# Reading mutations in a minibinder against an LpdD-like protein

The target was an LpdD-like chaperone-like domain-containing protein from Bacillota.

Target sequence: MFRIGFVDTLPGKEPIYLTMNAESIRRVEACAGTGRHVVRAAATVTPDGVIVELLGGERPHVGAVALGMPRPSLEDPSRVSSNVAVVPVLGHKDDEVARPAAARAAQELNRIVVVVAGLHVDRAGPDDIKLLVKNAGTALDRLIELVRQASGGSAC

Starting binder sequence: RVATVDLLGVRVTLDVRRDSVRVTVRDEESGNAFEFIQLLDGQPALVKVSQYRSLTEFELDENNRLTITVTRYDDEDDRRDVRVSRSVVDLDRV

Modelled complex:
């Protein structure tokens, strides 16, 4: 229940009742994987949306940004779907991680989400790529759970 | 200067200015729209927009040619039955 008001009076001060849920900003983070395949998911949670960093490997960087926007599913309005816009940094393929991450986070949280992704392992083979993608998904799942808990924290 | 391209139920509007283009992407099935501004500075660029059962890709080359590719799916959860349509727009001639 929200109550908003200013009631501070000067002479003979009366009690001030400000019963509003503060629109606070929270930080949460989660990690998955080990060694050179560690992926860190970090979020800044605001009242209206979530800003996510999805960084990992040997050279975390800014490789893509994705904006996920929740909407009711047109096929089943009781489910949440999303629209996603993604901008890769040319020469990077991190949009292939950023786009599904933004979609999933927006759908699971029913909130606008921005994801910045940057995952890199030197001389990566297909197994390295698969492991980074798997770890990114796991870190994101853990992050989403922390966001839902309405508290700050770390699962690293 | 304005151009409109319709591909597989996605309407793209290009409002071309001296050093930029404003791109509006409207998915006509859902009514959802997305908009961005792209600088025309000779650098290539890529933007992708995923909407209801669609992926719209914008590829800008060094010569202000914009390739617009729409992929539309029969099912939002199963992307195997796809239709693809593509258009190339010379932004210098809009």
């Amino acid at each position: 229940m929200f109550r908003i008001g200013f009631v501070d009076t000067l002479p003979g001060k009366e009690p001030i009742y400000l019963t509003m849920n503060a629109e606070s900003i929270r930080r949460v983070e989660a990690c998955a994987g080990t060694g050179r395949h560690v992926v860190r998911a970090a979020a800044t949670v605001t009242p209206d949306g979530v800003i996510v960093e999805l960084l990992g490997g040997e050279r975390p960087h800014v490789g893509a940004v994705a904006l996920g926007m929740p909407r009711p599913s047109l096929e089943d309005p009781s489910r949440v779907s999303s629209n996603v816009a993604v901008v890769p940094v040319l020469g990077h393929k991190d949009d292939e991680v950023a786009r599904p991450a933004a979609a999933r986070a927006a759908q699971e949280l029913n909130r606008i989400v921005v994801v910045v992704a940057g995952l890199h392992v030197d001389r990566a083979g297909p197994d390295d790529i698969k492991l980074l993608v798997k770890n990114a998904g796991t870190a994101l799942d853990r992050l989403i759970e922390l966001v839902r808990q309405a508290s700050g924290g770390s699962a690293c | 200067r304005v151009a409109t391209v319709d591909l597989l139920g996605v309407r793209v509007t290009l409002d071309v200015r001296r050093d930029s283009v404003r791109v509006t992407v409207r998915d006509e099935e859902s009514g959802n729209a997305f908009e961005f501004i792209q600088l025309l500075d000779g650098q290539p660029a890529l933007v992708k927009v995923s909407q209801y059962r669609s992926l719209t890709e914008f590829e800008l080359d060094e010569n202000n040619r914009l390739t617009i590719t729409v992929t539309r799916y029969d099912d939002e959860d199963d992307r195997r039955d796809v239709r693809v349509s593509r258009s190339v727009v010379d932004l210098d001639r809009v």

Every structure and binding outcome here was predicted by computation, and none was measured.

## Step 1: V49I, E76M and D77P

Binder Val49 only grazed target Val84 and Ala85. In a binder loop, Glu76 formed a salt bridge with target Arg71 and a hydrogen bond to target Ser81, while Asp77 paired with target Arg79. Both acids lay near the target's like-charged Glu75.

Together, the mutations were predicted to diminish binding greatly, and the starting design remained the incumbent, the best so far. The variant could not be placed reliably on the target. Losing the salt bridges may have outweighed any relief of repulsion, and proline may have distorted the loop.

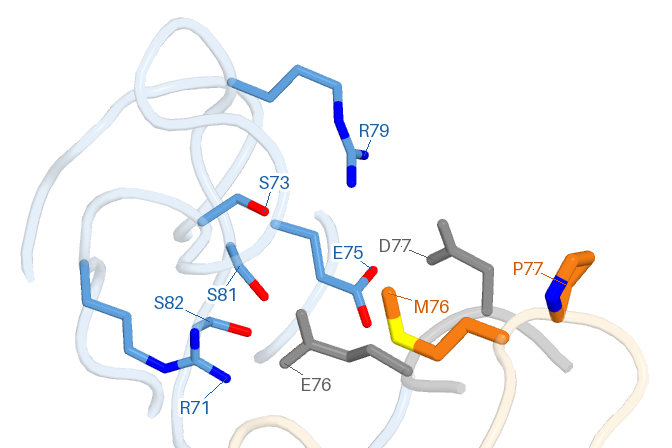
E76M and D77P are overlaid on the earlier pose near target Arg71, Glu75, Arg79 and Ser81, with old side chains gray, new ones orange and target residues blue. The close-ups each come from a single predicted structure, whose polar contacts are dashed; the description keeps to bonds found in a majority of the models.

## Step 2: N32R

Asn32, on a binder strand, made marginal contact with target Asn83. Predicted binding was weaker with arginine, and the mutation was dropped. No dependable model of the complex emerged, but a positive charge near target Arg71 could have been unfavorable.

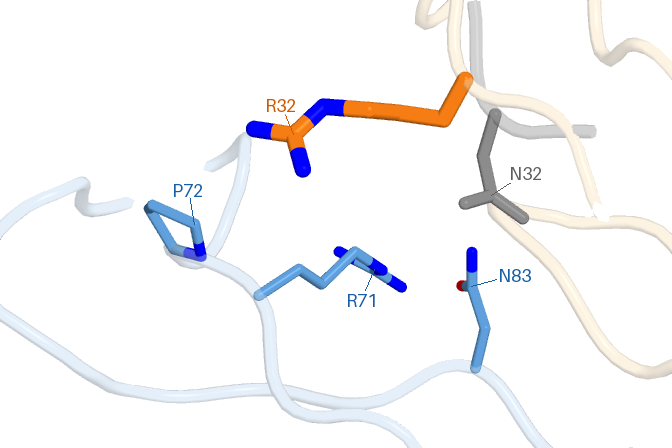
N32R is shown with target Arg71, Pro72 and Asn83.

## Step 3: Y52M, D75T and E76T

Binder Tyr52 rested against Leu74 and Glu75 in a target loop. Binder Asp75 sat near that same glutamate, and binder Glu76 engaged target Arg71 and Ser81.

This combination was expected to hurt severely, so the incumbent stayed. The variant's position on the target was uncertain. Loss of the aromatic ring, the salt bridge or both could have been responsible.

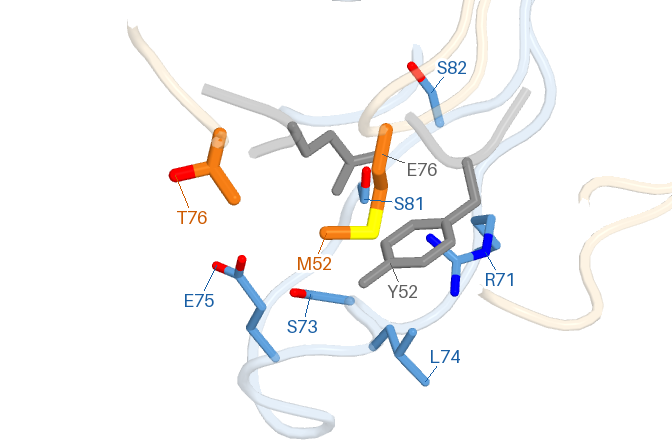
Y52M and E76T appear beside target Arg71, Leu74, Glu75 and Ser81.

## Step 4: Q51I

Binder Gln51 lay against target Asn83, on the strand that paired with the target's backbone. Isoleucine was predicted to boost binding, and Q51I entered the incumbent.

Ile51 kept the contact, and neighboring Tyr52 gained a backbone hydrogen bond to target Asn83. Beta-branched side chains favor extended conformations, so isoleucine may have steadied the end of the strand.

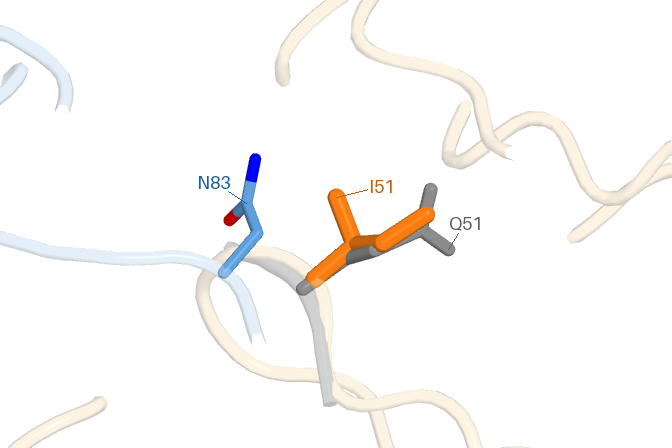
Q51I is drawn next to target Asn83.

## Step 5: D75T

Binder Asp75 held a negative charge close to target Glu75. With threonine there, predicted binding was essentially unchanged, and the mutation was not kept.

Thr75 only brushed the glutamate, and the repulsion it removed had apparently cost little. This suggested that Y52M or E76T accounted for the loss in step 3, although the background now differed.

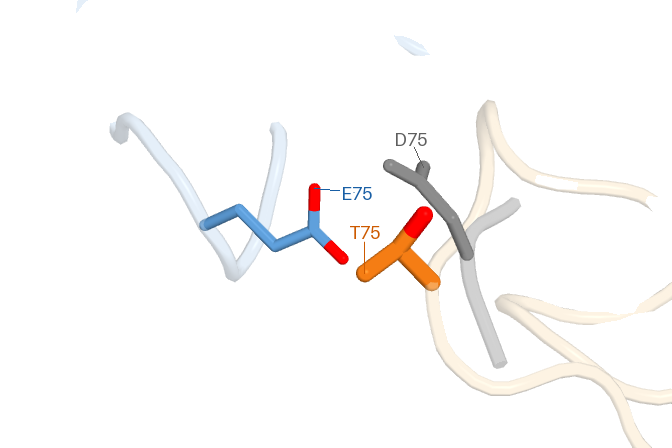
D75T is shown alongside target Glu75.

## Step 6: S50Y

Binder Ser50 touched target Val84, and their backbones were hydrogen-bonded. Tyrosine was expected to help, and this variant became the incumbent.

Tyr50 preserved those interactions while reaching target Val86 and Arg99. Its ring probably covered surface that serine left exposed, since both valine and the hydrocarbon stretch of arginine make good partners for an aromatic side chain.

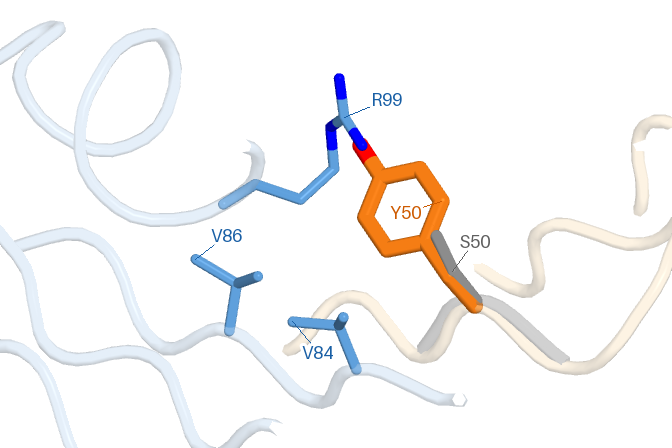
S50Y appears with target Val84, Val86 and Arg99.

## Step 7: N32Y, L46M and S87A

By now binder Asn32 formed a hydrogen bond to target Asn83. Binder Leu46 leaned on target Pro88, while binder Ser87 had no consistent contact with the target. Predicted binding was stronger with the three mutations, and all were carried forward.

Tyr32 traded the hydrogen bond for packing against target Arg71, Met46 stayed on target Pro88, and Ala87 remained outside the interface. An aromatic ring beside arginine offered a plausible explanation, but no mutation could be credited separately.

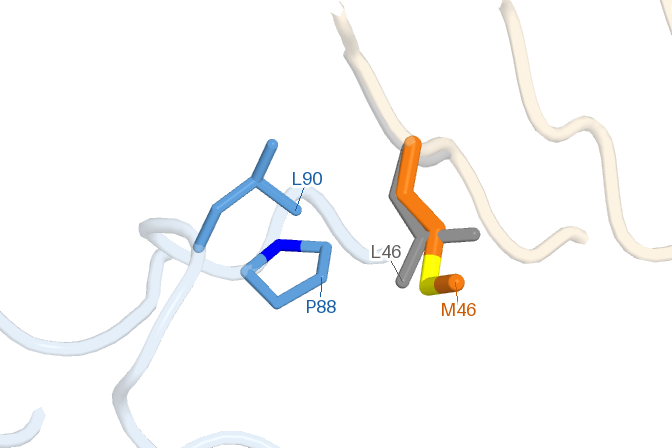
L46M is pictured with target Pro88 and Leu90.

## Step 8: M46Q, Y50M and Y52M

Binder Met46 contacted target Pro88, and Tyr50 covered target Val84, Val86 and Arg99. Binder Tyr52 nestled against target Arg71, Leu74 and Glu75, hydrogen-bonding to the last. Replacing all three was predicted to diminish binding sharply, and the incumbent stood.

Gln46 touched target Pro88 and Leu90, and binder Arg53 picked up target Leu74. Both new methionines retained their backbone hydrogen bonds, but Met50 lost the ring's packing and Met52 lost target Glu75. Strand pairing probably could not make up for the missing tyrosines.

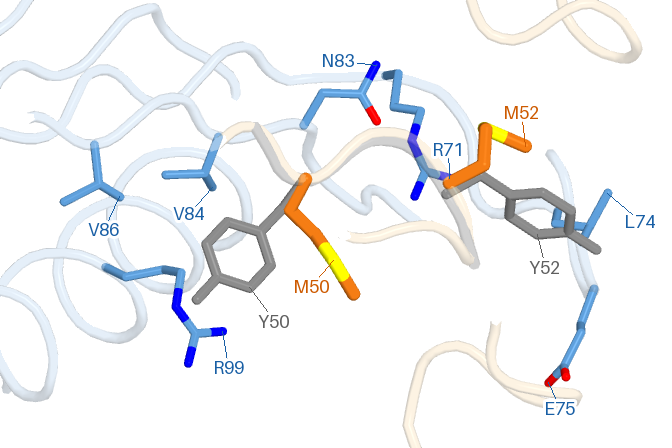
Y52M and Y50M are shown among target Arg71, Leu74, Glu75, Val84, Val86 and Arg99.

## Step 9: F34T

Binder Phe34 sat on a nonpolar patch formed by target Met69 and Ala85. The change to threonine was expected to hurt and was discarded.

Thr34 scarcely reached Met69 and no longer met Ala85. It was likely too short and polar to cover this patch.

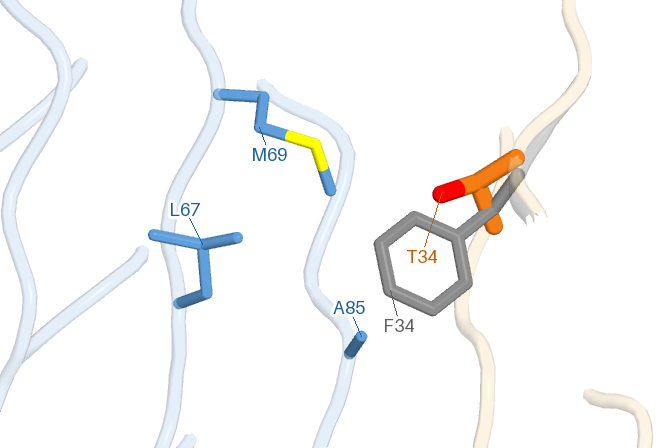
F34T is drawn with target Leu67, Met69 and Ala85.

## Step 10: P44K, V47F and Y52W

Binder Pro44 skimmed target Leu90, and Val47 lightly touched target Val86 and Val87. Binder Tyr52 engaged target Arg71, Leu74 and Glu75. The variant had weaker predicted binding and did not replace the incumbent.

Lys44 remained peripheral, Phe47 settled against target Ala85 and Val87, and binder Arg53 gained a salt bridge with target Glu75. Trp52 kept Leu74 and its backbone bond but lost Arg71 and Glu75. Tyrosine's shape and hydroxyl may have mattered more than the added contacts, though the mutations were not tested apart.

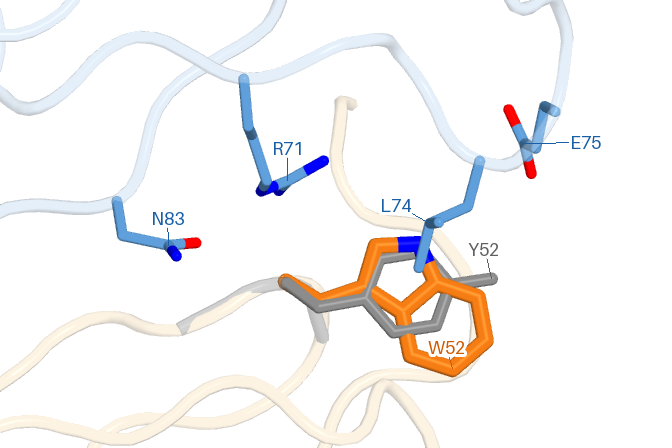
Y52W appears with target Arg71, Leu74, Glu75 and Asn83.

## Step 11: Y32K

Binder Tyr32 lay along target Arg71. Lysine was predicted to diminish binding, so tyrosine stayed.

Lys32 made only glancing contact with target Arg71 and Asn83. Lost ring packing probably contributed, and the similar outcome of N32R suggested that positive charge also suited this position poorly.

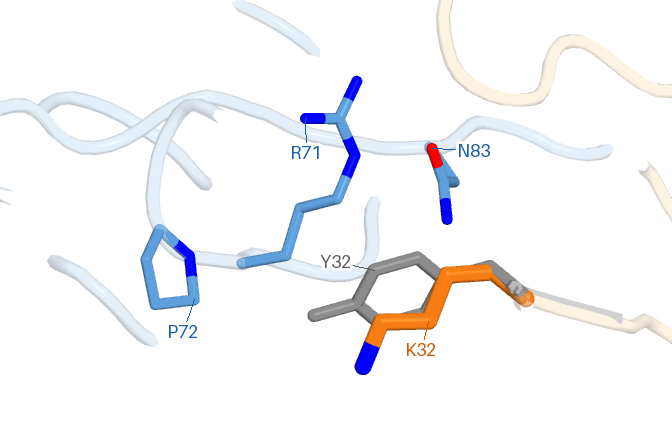
Y32K is pictured beside target Arg71, Pro72 and Asn83.

## Step 12: S30Y, Y50L and I51Y

Binder Ser30 just reached target Leu74, Tyr50 spanned target Val84, Val86 and Arg99, and Ile51 rested on target Asn83. Predicted binding was far weaker after these mutations, and none was retained.

Tyr30 and binder Arg53 packed against target Leu74, whose backbone gained a hydrogen bond with binder Glu76. Tyr51 still met target Asn83. However, Leu50 kept only its backbone bond, binder Tyr32 lost target Arg71, and binder Phe34 lost target Met69. Besides the cost of removing Tyr50, the new bulky rings may have shifted the binder away from useful contacts.

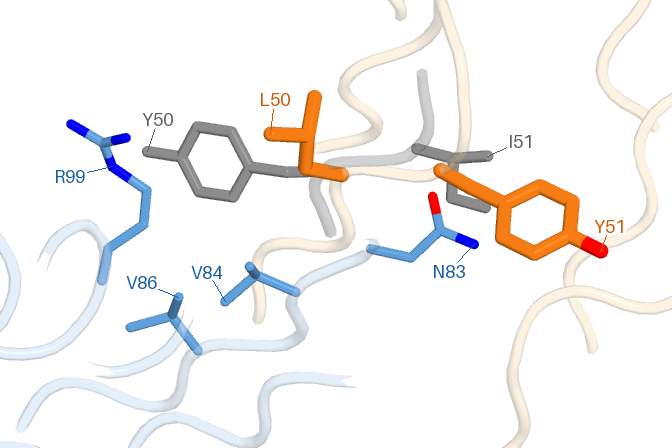
Y50L and I51Y are shown with target Asn83, Val84, Val86 and Arg99.

## Step 13: Y50Q

This mutation replaced only binder Tyr50, the ring over target Val84, Val86 and Arg99. Glutamine was expected to hurt, leaving the incumbent in place.

Gln50 maintained the backbone pairing and formed a hydrogen bond to Arg99, but the packing disappeared. A polar contact, which must compete with water, was apparently a poor exchange for that covered surface.

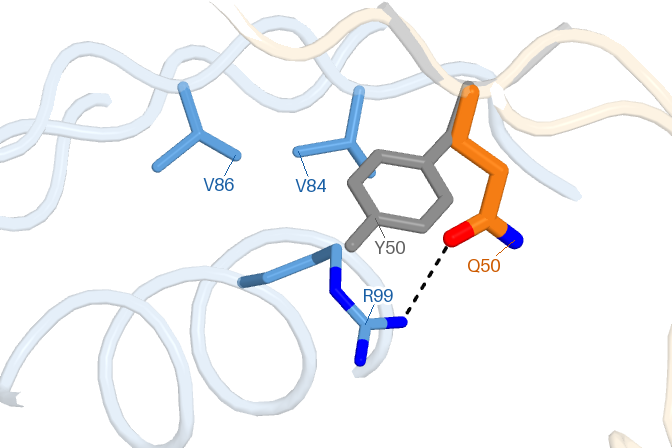
Y50Q is drawn near target Val84, Val86 and Arg99.

## Step 14: Y50N

Binder Tyr50, with the same target partners, was next changed to asparagine. Predicted binding was weaker, and the mutation was set aside.

Asn50 retained just the backbone hydrogen bond to target Val84. Since that bond survived, the loss most likely came from the side chain's shorter reach.

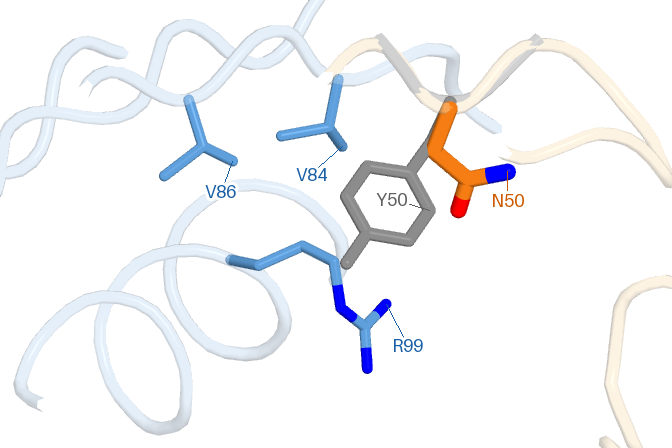
Y50N appears alongside target Val84, Val86 and Arg99.

## Step 15: F34Y

This mutation added a hydroxyl to binder Phe34, which covered target Met69 and Ala85. It was predicted to make little difference, and the incumbent kept phenylalanine.

Tyr34 contacted the same residues. Taken with F34T, this implied that the ring supplied the useful packing and the hydroxyl was merely tolerated.

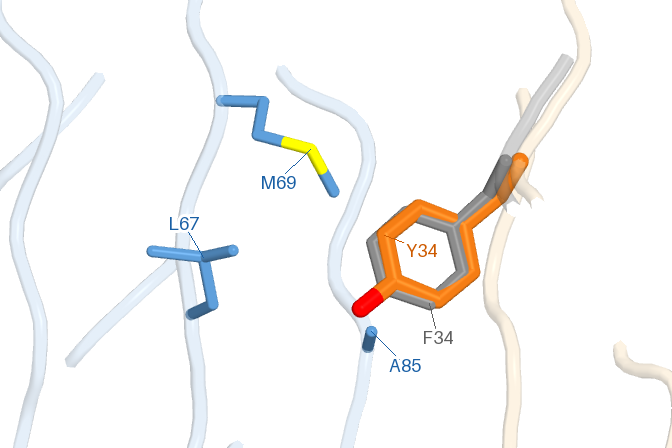
F34Y is shown by target Leu67, Met69 and Ala85.

## Step 16: P44L, A45S and Y50V

Binder Pro44 and Ala45 both grazed target Leu90, while Tyr50 lay across target Val84, Val86 and Arg99. The combination was expected to hurt and was not adopted.

Leu44 and Ser45 still hardly engaged Leu90. Val50 held its backbone bond and touched Arg99 but no longer packed against the target valines. In keeping with the other replacements of Tyr50, a smaller side chain seemed insufficient, although the accompanying mutations could have contributed.

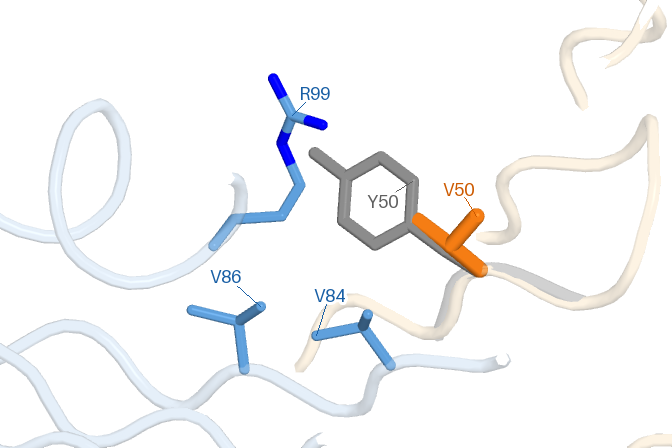
Y50V is pictured with target Val84, Val86 and Arg99.

## The final design and what this target wants

The best design was the incumbent from step 7, carrying N32Y, L46M, S50Y, Q51I and S87A. Its predicted binding was far stronger than that of the starting design, and its interface was modelled with confidence.

Final binder sequence: RVATVDLLGVRVTLDVRRDSVRVTVRDEESGYAFEFIQLLDGQPAMVKVYIYRSLTEFELDENNRLTITVTRYDDEDDRRDVRVSRAVVDLDRV

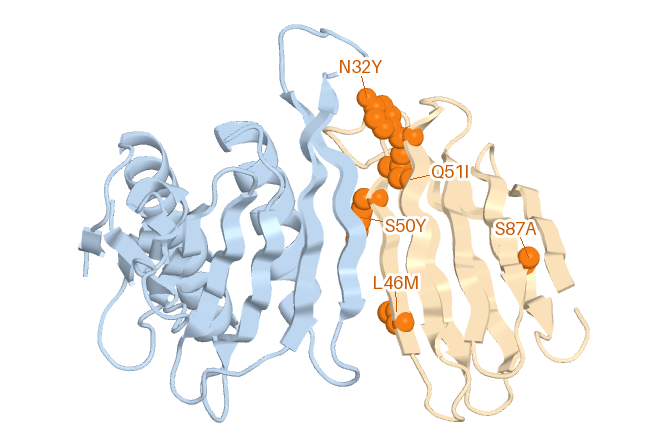
The whole final complex is shown with the target pale blue, the binder pale orange and side chains that differ from the start as orange spheres.

The predictions favored a binder strand paired through the backbones of residues 48 and 50 with target Val86 and Val84. Position 50 did best with tyrosine, which covered those valines and target Arg99, and position 51 preferred isoleucine to glutamine. Binder Lys48 formed a salt bridge with target Asp95 and Met46 met target Pro88, though neither was tested alone.

Around that strand, the predictions favored aromatic side chains: phenylalanine or tyrosine at 34 over target Met69 and Ala85, and tyrosine at 32 against target Arg71. Binder Tyr52 at the target's Leu74 and Glu75 loop and binder Glu76 beside target Arg71 also appeared worth keeping, on the evidence of combined mutations only.

The changes to avoid, by these predictions, were positive charge at 32, smaller nonaromatic residues at 34 or 50, and combinations that added contacts at the expense of the established aromatic packing.